# Reading a nanobody interface, variant by variant

The target is ribosome-binding factor A from Clostridium perfringens.

Target sequence: MANFRGKRINEEVRKEVSDIIRNQIKDPRLTAMVSVTQVEVTKDLRYAKVFVSLFAKNDEEKEESLKALKSSAGFIRREVGNRVKLRSTPEILFEEDNSIDNAMYIESLLNKIKEK

Starting nanobody, numbered sequentially rather than by an antibody scheme: AVQLQASGGGFVQPGGSLRLSCAASGFTDRPSLTGWFRQAPGKEREFVSAISQSGGSTYYADSVKGRFTISRDNSKNTVYLQMNSLRAEDTATYYCARIDLGYNGGGRPEIVEVVWGQGTQVTVSS

Predicted starting complex, target first:
């Protein structure tokens, strides 16, 4: 069960990781558009699971972009430690989030939108 | 402030074609879609089509599949809806929107925000 503090930590880390990826990763292999969809920080602060959606022209671009993200995990961890005040800084583990590719589910969400 | 500028509406005969354009601004730190919705007088606004920020995923309402094609040109930050084989029932005000997605745990996204543009009128009549 996530408490208020756990949810706030996850969201804070998600925001900072998103910014780091957008503005501070210099690896030229990172050419896909990356969105951080969720972060789950473990209770013992050992790991932050960072779920990402990658949008690329083809599978090769996606694979290379994911390699770039993974190779940057140490840098991202260090930046998170500077920006988010936790008792210890978790290791960054990237996981791909392909949920947006499920056309039937996404279309069901979109069909529920009416005027706000 | 974020603005969405829709254009390309007009009058067309049944069987005709139109292309709508939506200049969508900005990226969010969340995944987003840009989409088209339409509203005929006296009816609720309904989903037509949407495209992911990268252009890699496209979505269509059943009523327009095979007739409408959504695309984007990221160098112009613009989304297009090519409408072919138009029918009288396609007559509506068409709105573009930015749809921000969030993650609610369990691996499935949800809609967190919709930002609406101004509408453009499409009228299909003899």
């Amino acid at each position: 069960m996530a408490n208020f503090r756990g949810k706030r930590i996850n969201e804070e880390v998600r925001k900072e990781v998103s910014d780091i990826i957008r503005n501070q990763i210099k690896d030229p292999r990172l050419t896909a558009m990356v969105s951080v969809t969720q972060v789950e920080v473990t209770k013992d602060l050992r790991y932050a699971k960072v779920f990402v959606s990658l949008f690329a022209k083809n599978d090769e671009e996606k694979e290379e972009s994911l390699k770039a993200l993974k190779s940057s995990a140490g840098f991202i961890r260090r930046e998170v430690g500077n920006r988010v005040k936790l008792r210890s800084t978790p290791e960054i583990l990237f996981e791909e989030d392909n949920s947006i590719d499920n056309a039937m589910y996404i279309e069901s969400l979109l069909n529920k939108i009416k005027e706000k | 402030a974020v603005q969405l500028q829709a254009s390309g509406g007009g009058f067309v005969q049944p069987g005709g074609s139109l292309r709508l354009s939506c200049a969508a601004s900005g990226f969010t730190d969340r995944p987003s879609l840009t989409g088209w919705f339409r509203q005929a007088p006296g009816k609720e606004r309904e989903f037509v089509s949407a495209i992911s920020q990268s252009g890699g995923s496209t979505y269509y309402a059943d009523s327009v599949k095979g007739r409408f094609t959504i695309s984007r040109d990221n160098s112009k930050n613009t989304v297009y809806l090519q409408m072919n084989s138009l029918r009288a029932e396609d007559t509506a005000t068409y709105y573009c929107a930015r749809i921000d997605l969030g993650y609610n745990g369990g691996g499935r996204p949800e809609i967190v925000e919709v930002v609406w543009g101004q509408g453009t009128q499409v009228t299909v009549s003899s």

However plausible they look, all structures and binding effects here are computed, not measured.

## 1. L33P and G107A

What's the verdict on L33P with G107A?

Prediction: Unfavourable, with weaker binding than the starting design, our first incumbent.

In the binder's CDR1 loop, Leu33 rests against target Leu110, while Gly107 in CDR3 grazes target Asp97 and Ser99. The variant has no reliable placement. Proline may remove a hydrophobic contact or strain the backbone, but either mutation could be responsible.

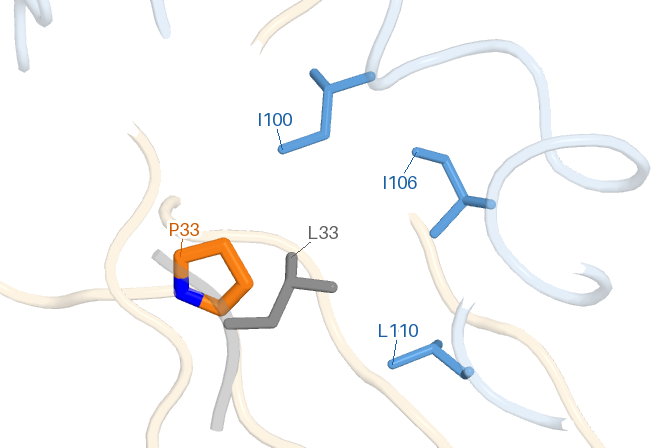
L33P overlaid on the incumbent's pose near target Ile100, Ile106 and Leu110, with the old side chain gray, the new one orange and target residues blue. Here and below, any dashes link polar atoms that lie close in one sampled model; only those that persist from model to model count as bonds in the text.

## 2. P31I and G106D

How does P31I with G106D look for binding?

Prediction: Promising, as modelled binding improves.

In CDR1, Ile31 keeps proline's contact with target Thr37 and adds target Phe55 and Ile100, natural partners for a branched hydrocarbon. CDR3 position 106 has no steady partner before or after. Elsewhere, binder Phe27 meets target Arg22, and binder Tyr103 gains hydrogen bonds to target Asp97 and Ser99. Better packing may contribute, though neither mutation is tested alone. Both carry forward.

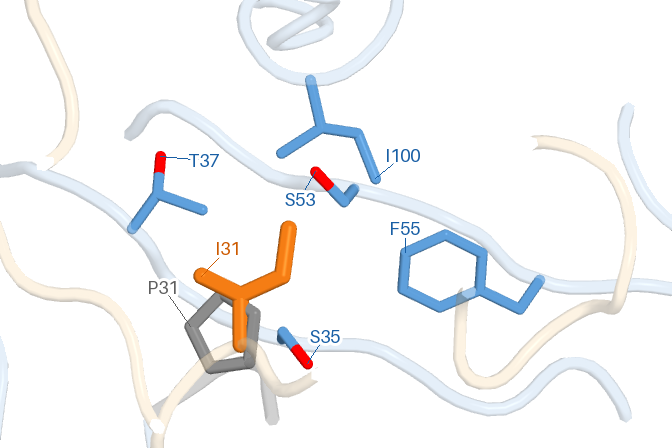
P31I with target Thr37, Phe55 and Ile100.

## 3. I31R and S54I

Is the effect of I31R with S54I on affinity positive, negative or null?

Prediction: Negative.

Binder Ile31 and CDR2's Ser54 both touch target Phe55 in the incumbent. The variant cannot be placed with confidence, possibly because arginine brings a charge into a largely hydrophobic patch.

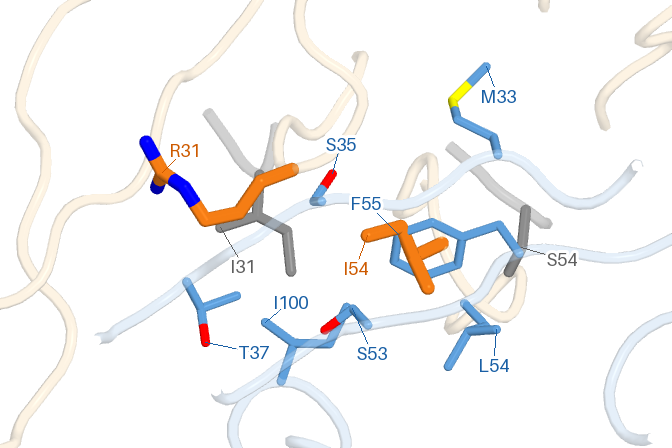
I31R and S54I overlaid on the incumbent's pose near target Thr37, Phe55 and Ile100.

## 4. I99F and L101Y

Does I99F with L101Y weaken or strengthen the binder's grip?

Prediction: It weakens the modelled grip.

In CDR3, Ile99 nestles against target Leu110 and Ile113, and Leu101 brushes target Ile100. Rigid aromatic rings may fit poorly here, but the variant gives no dependable structure to check.

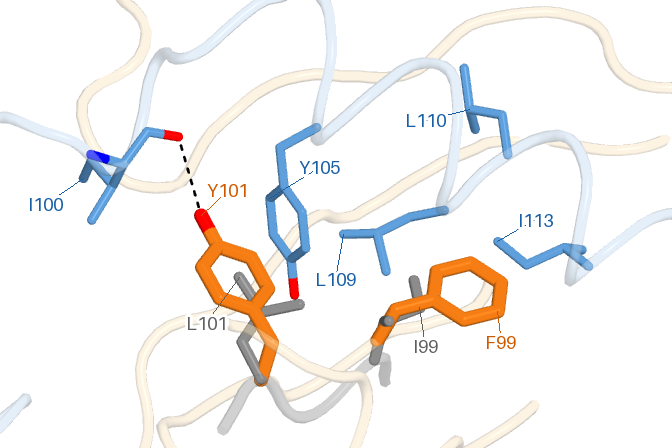
I99F and L101Y with target Ile100, Leu110 and Ile113.

## 5. S54V and S57Y

How does S54V with S57Y change binding?

Prediction: It erodes binding.

Both serines sit in CDR2, Ser54 against target Phe55 and Ser57 just within reach of target Ile100 and Asp101. Their larger replacements might crowd this edge, although the variant's placement is uncertain.

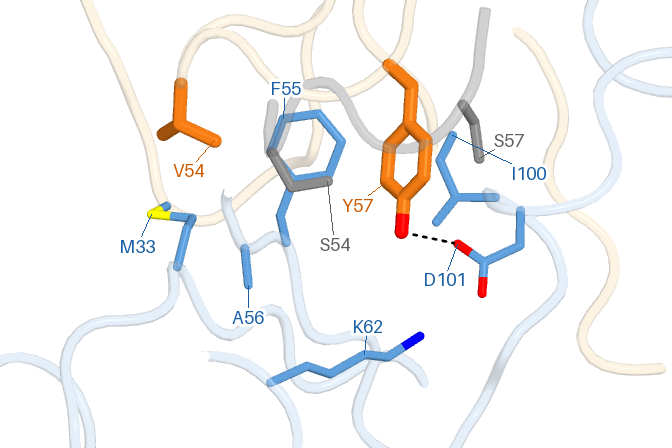
S54V and S57Y with target Phe55, Ile100 and Asp101.

## 6. Y103S and P109F

Is Y103S with P109F an upgrade, a downgrade or a lateral move?

Prediction: A downgrade.

In the incumbent's CDR3, Tyr103 lies against target Thr37 and Gln38 and hydrogen-bonds to target Asp97 and Ser99. Binder Pro109 touches target Ser99 and Tyr105, with a backbone hydrogen bond to the latter. No convincing complex emerges for the variant. Serine probably lacks tyrosine's reach, and phenylalanine may reshape the loop.

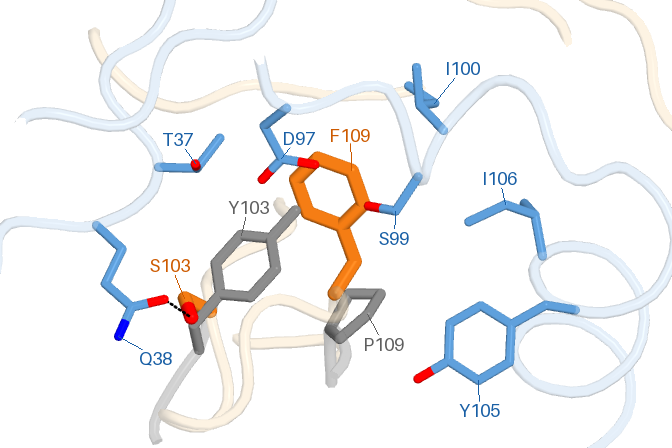
Y103S and P109F with target Thr37, Gln38, Asp97, Ser99 and Tyr105.

## 7. L33D and S54E

What's the verdict on L33D with S54E?

Prediction: Unfavourable, with weaker binding expected.

Binder Leu33 and Ser54 face target Leu110 and Phe55, respectively. The new contacts are unresolved, but carboxylates are costly to pull out of water, and these nonpolar partners would offer little in return.

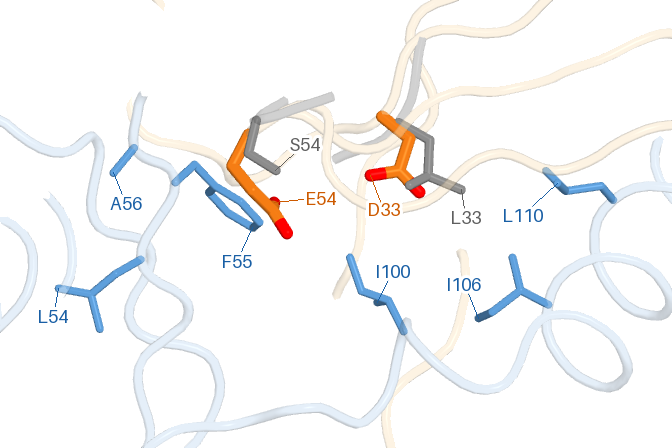
L33D and S54E overlaid on the incumbent's pose near target Phe55 and Leu110.

## 8. F27H and P109W

How does F27H with P109W look for binding?

Prediction: Poor; computed binding deteriorates.

CDR1's Phe27 leans on target Arg22, and binder Pro109 on target Ser99 and Tyr105. The variant finds no trustworthy position, perhaps because tryptophan is too bulky for proline's place.

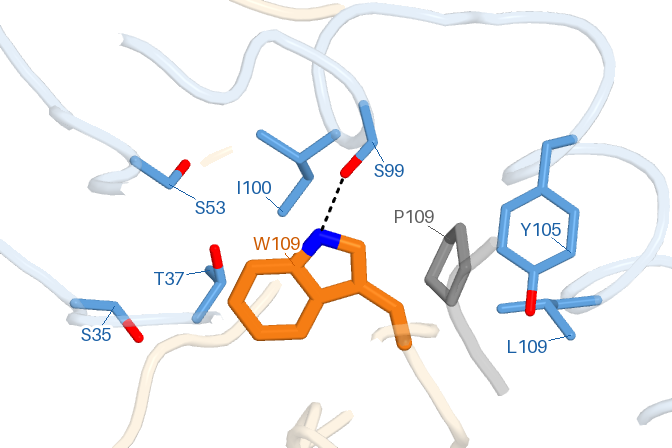
P109W with target Ser99 and Tyr105.

## 9. F27N and A50P

Is the effect of F27N with A50P on affinity positive, negative or null?

Prediction: Strongly positive.

In CDR2, Pro50 sits against target Leu110, which alanine only skimmed. Binder Asn27 gives up phenylalanine's contact with target Arg22 and finds no steady replacement.

The whole pose also shifts. Binder Ile31 trades target Thr37 and Ile100 for Met33 and Ala56, and binder Asp29 gains a backbone hydrogen bond to target Lys57. Binder Arg30 is no longer near target Arg14, which may ease repulsion between like charges. The gain plausibly reflects this rearrangement and cannot be assigned to either mutation alone. Both carry forward in the new incumbent.

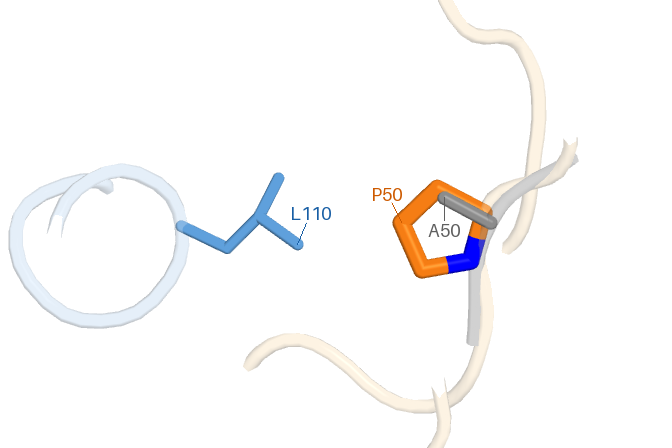
A50P beside target Leu110, with the previous binder overlaid on the new pose.

## 10. R108F and V114K

Does R108F with V114K weaken or strengthen the grip?

Prediction: It weakens the modelled grip.

CDR3's Arg108 hydrogen-bonds to target Ser35 and Asn102 and lies along target Thr37 and Tyr105. Phenylalanine touches target Arg14 and Tyr105 but cannot make those bonds, a likely cost. Binder Lys114 keeps valine's contact with target Ile113. A new salt bridge from binder Asp106 to target Lys15 apparently cannot offset the losses, which include binder Asn104's hydrogen bond to target Tyr105.

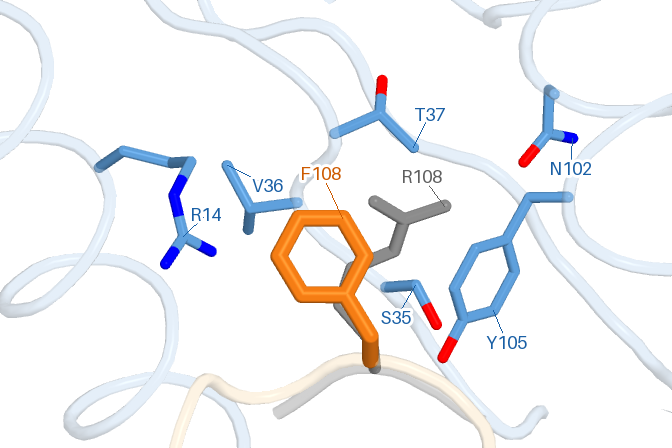
R108F with target Arg14, Ser35, Thr37, Asn102 and Tyr105.

## 11. Y59M and P109Y

Briefly, how does Y59M with P109Y change binding?

Prediction: It erodes binding severely.

CDR2's Tyr59 covers Ile106 and Leu110 on a target helix. Binder Pro109 now fits among target Met33, Ser35, Tyr105 and Ile106. As with the other aromatic replacements for this proline, the variant has no reliable placement, suggesting limited room or a need for proline's backbone shape. Losing Tyr59 may also matter.

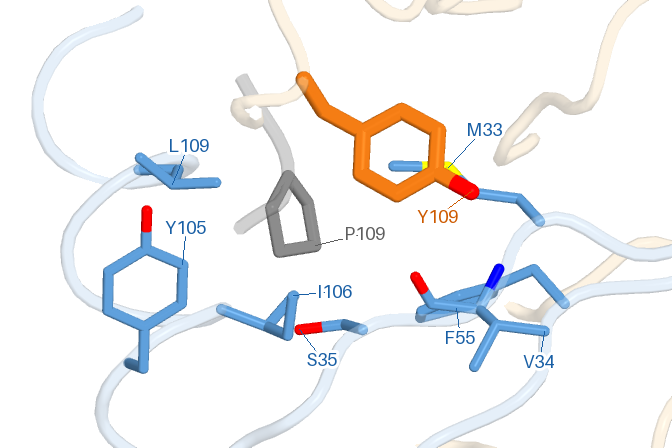
P109Y overlaid on the incumbent's pose near target Met33, Ser35, Tyr105 and Ile106.

## 12. L33D and Y103F

Should L33D with Y103F count as a step up, down or sideways?

Prediction: A large step down.

Binder Leu33 now touches target Phe55, another unpromising neighbour for aspartate. Binder Tyr103 contacts target Arg22, Met33 and Val34 and hydrogen-bonds to that valine's backbone, a bond phenylalanine has no hydroxyl to make. Either change could explain why the variant settles nowhere convincing.

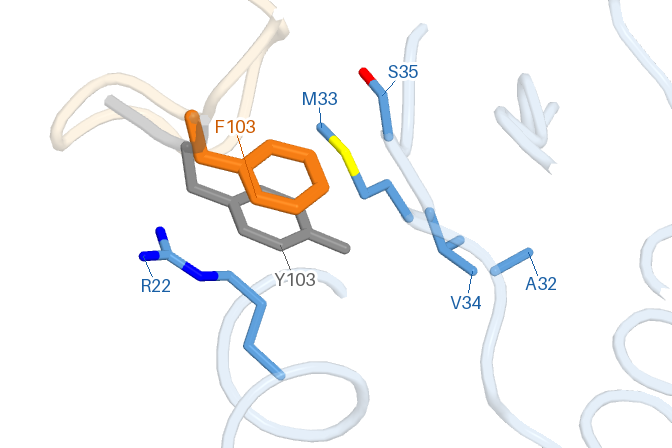
Y103F with target Arg22, Met33 and Val34.

## 13. P50L and G105V

What's the verdict on P50L with G105V?

Prediction: Very unfavourable, with much weaker binding expected.

Binder Leu50 still meets target Leu110, and CDR3's Val105, like glycine, only grazes target Arg22. Elsewhere, binder Pro109 gains target Phe55, while binder Asp29, Ile31 and Glu44 lose target Lys57, Met33 and Lys114, respectively. Contacts at the mutated sites do not explain the drop; proline and glycine may instead support the loops' shapes.

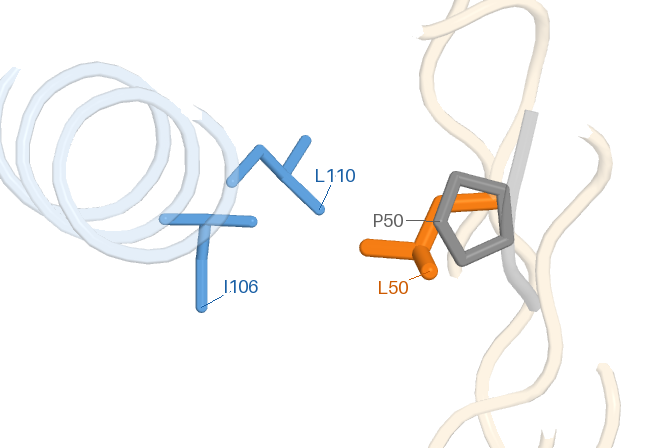
P50L with target Ile106 and Leu110.

## 14. I31V and L33A

How does I31V with L33A look for binding?

Prediction: Very poor; computed binding falls sharply.

Binder Val31 retains target Met33, Phe55 and Ala56 but loses Lys57. Binder Ala33 loses target Phe55 and only brushes target Ile106 and Leu110. Despite some new contacts elsewhere, binder Pro50 parts from target Leu110 and binder Tyr59 from target Ile106. Shortening both side chains probably leaves this hydrophobic surface underfilled.

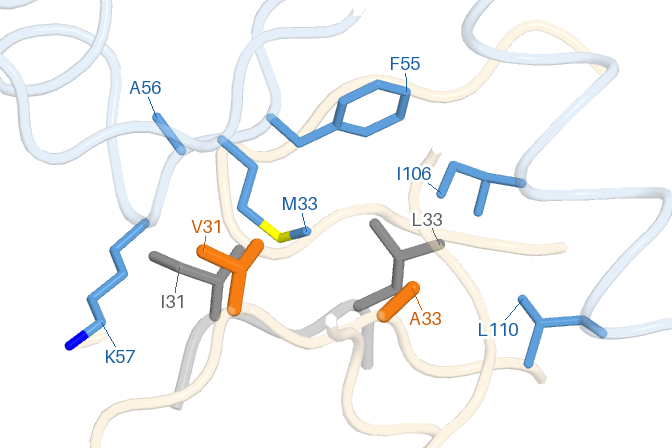
I31V and L33A with target Met33, Phe55, Lys57, Ile106 and Leu110.

## 15. Y59M and G102F

Is the effect of Y59M with G102F on affinity positive, negative or null?

Prediction: Strongly negative.

Flexible methionine may cover target Ile106 and Leu110 less well than binder Tyr59. CDR3's Gly102 lightly touches target Met33, and a ring there could distort the loop. Without a dependable structure for the variant, both ideas remain guesses.

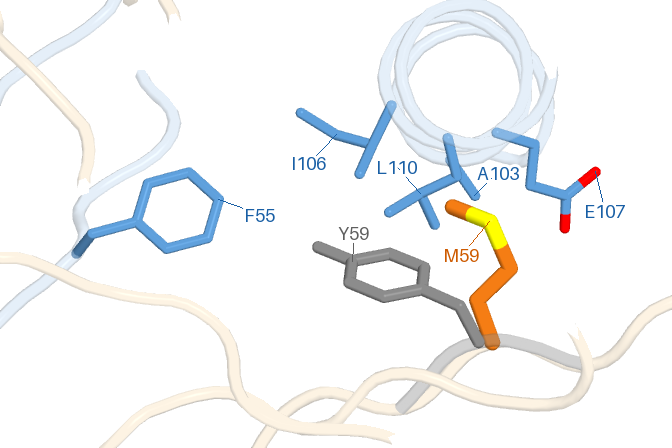
Y59M overlaid on the incumbent's pose near target Ile106 and Leu110.

## 16. I31P and D106G

Does I31P with D106G weaken or strengthen the grip?

Prediction: It weakens the modelled grip.

These mutations undo variant 2. Binder Pro31 keeps target Met33 but loses Phe55, Ala56 and Lys57, and binder Leu33 also loses target Phe55. Binder Gly106 preserves the backbone hydrogen bond to target Arg14, so reduced CDR1 packing seems the likelier cause.

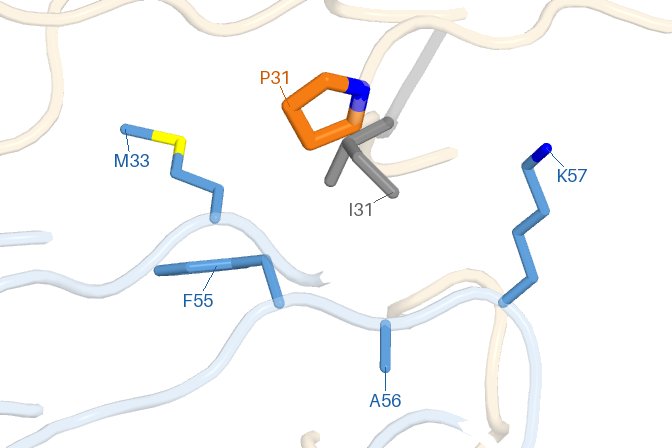
I31P with target Met33, Phe55, Ala56 and Lys57.

## What the target wants

The best design is variant 9, carrying F27N, P31I, A50P and G106D. It is predicted to bind far better than the start, with moderate confidence in its interface.

Final sequence: AVQLQASGGGFVQPGGSLRLSCAASGNTDRISLTGWFRQAPGKEREFVSPISQSGGSTYYADSVKGRFTISRDNSKNTVYLQMNSLRAEDTATYYCARIDLGYNGDGRPEIVEVVWGQGTQVTVSS

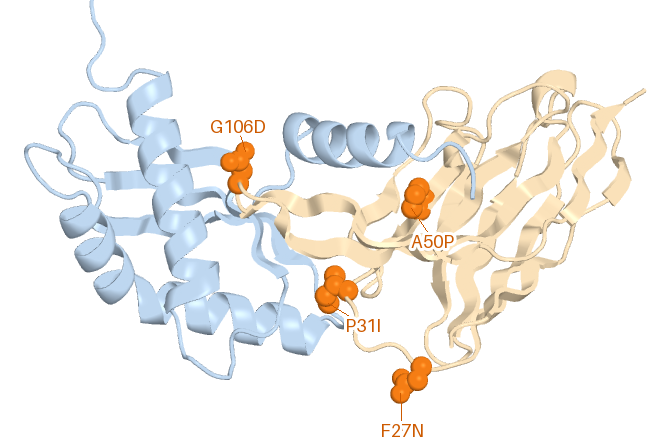
The final complex, with the target pale blue, the binder pale orange and side chains that differ from the start as orange spheres.

Because mutations come in pairs, preferences at single positions are inferences. The predictions favour substantial aliphatic side chains, binder Ile31, Leu33 and Leu101, over the target's Met33 and Phe55 patch. They also favour nonpolar cover from target Ile106 to Ile113, supplied by binder Pro50, Tyr59, Ile99, Ile111 and Val114, together with framework Phe37, Phe47 and Trp116.

In CDR3, they favour side chains that both pack and hydrogen-bond: Tyr103 for the backbone of target Val34, and Arg108 for target Ser35 and Asn102. Beside them, compact Pro109 fits against target Tyr105.

The predictions argue against charge or shorter side chains at binder positions 31 and 33, larger residues at 54, aromatic rings at 109, and added bulk at Pro50, Gly102 or Gly105, where loop shape may matter as much as direct contact.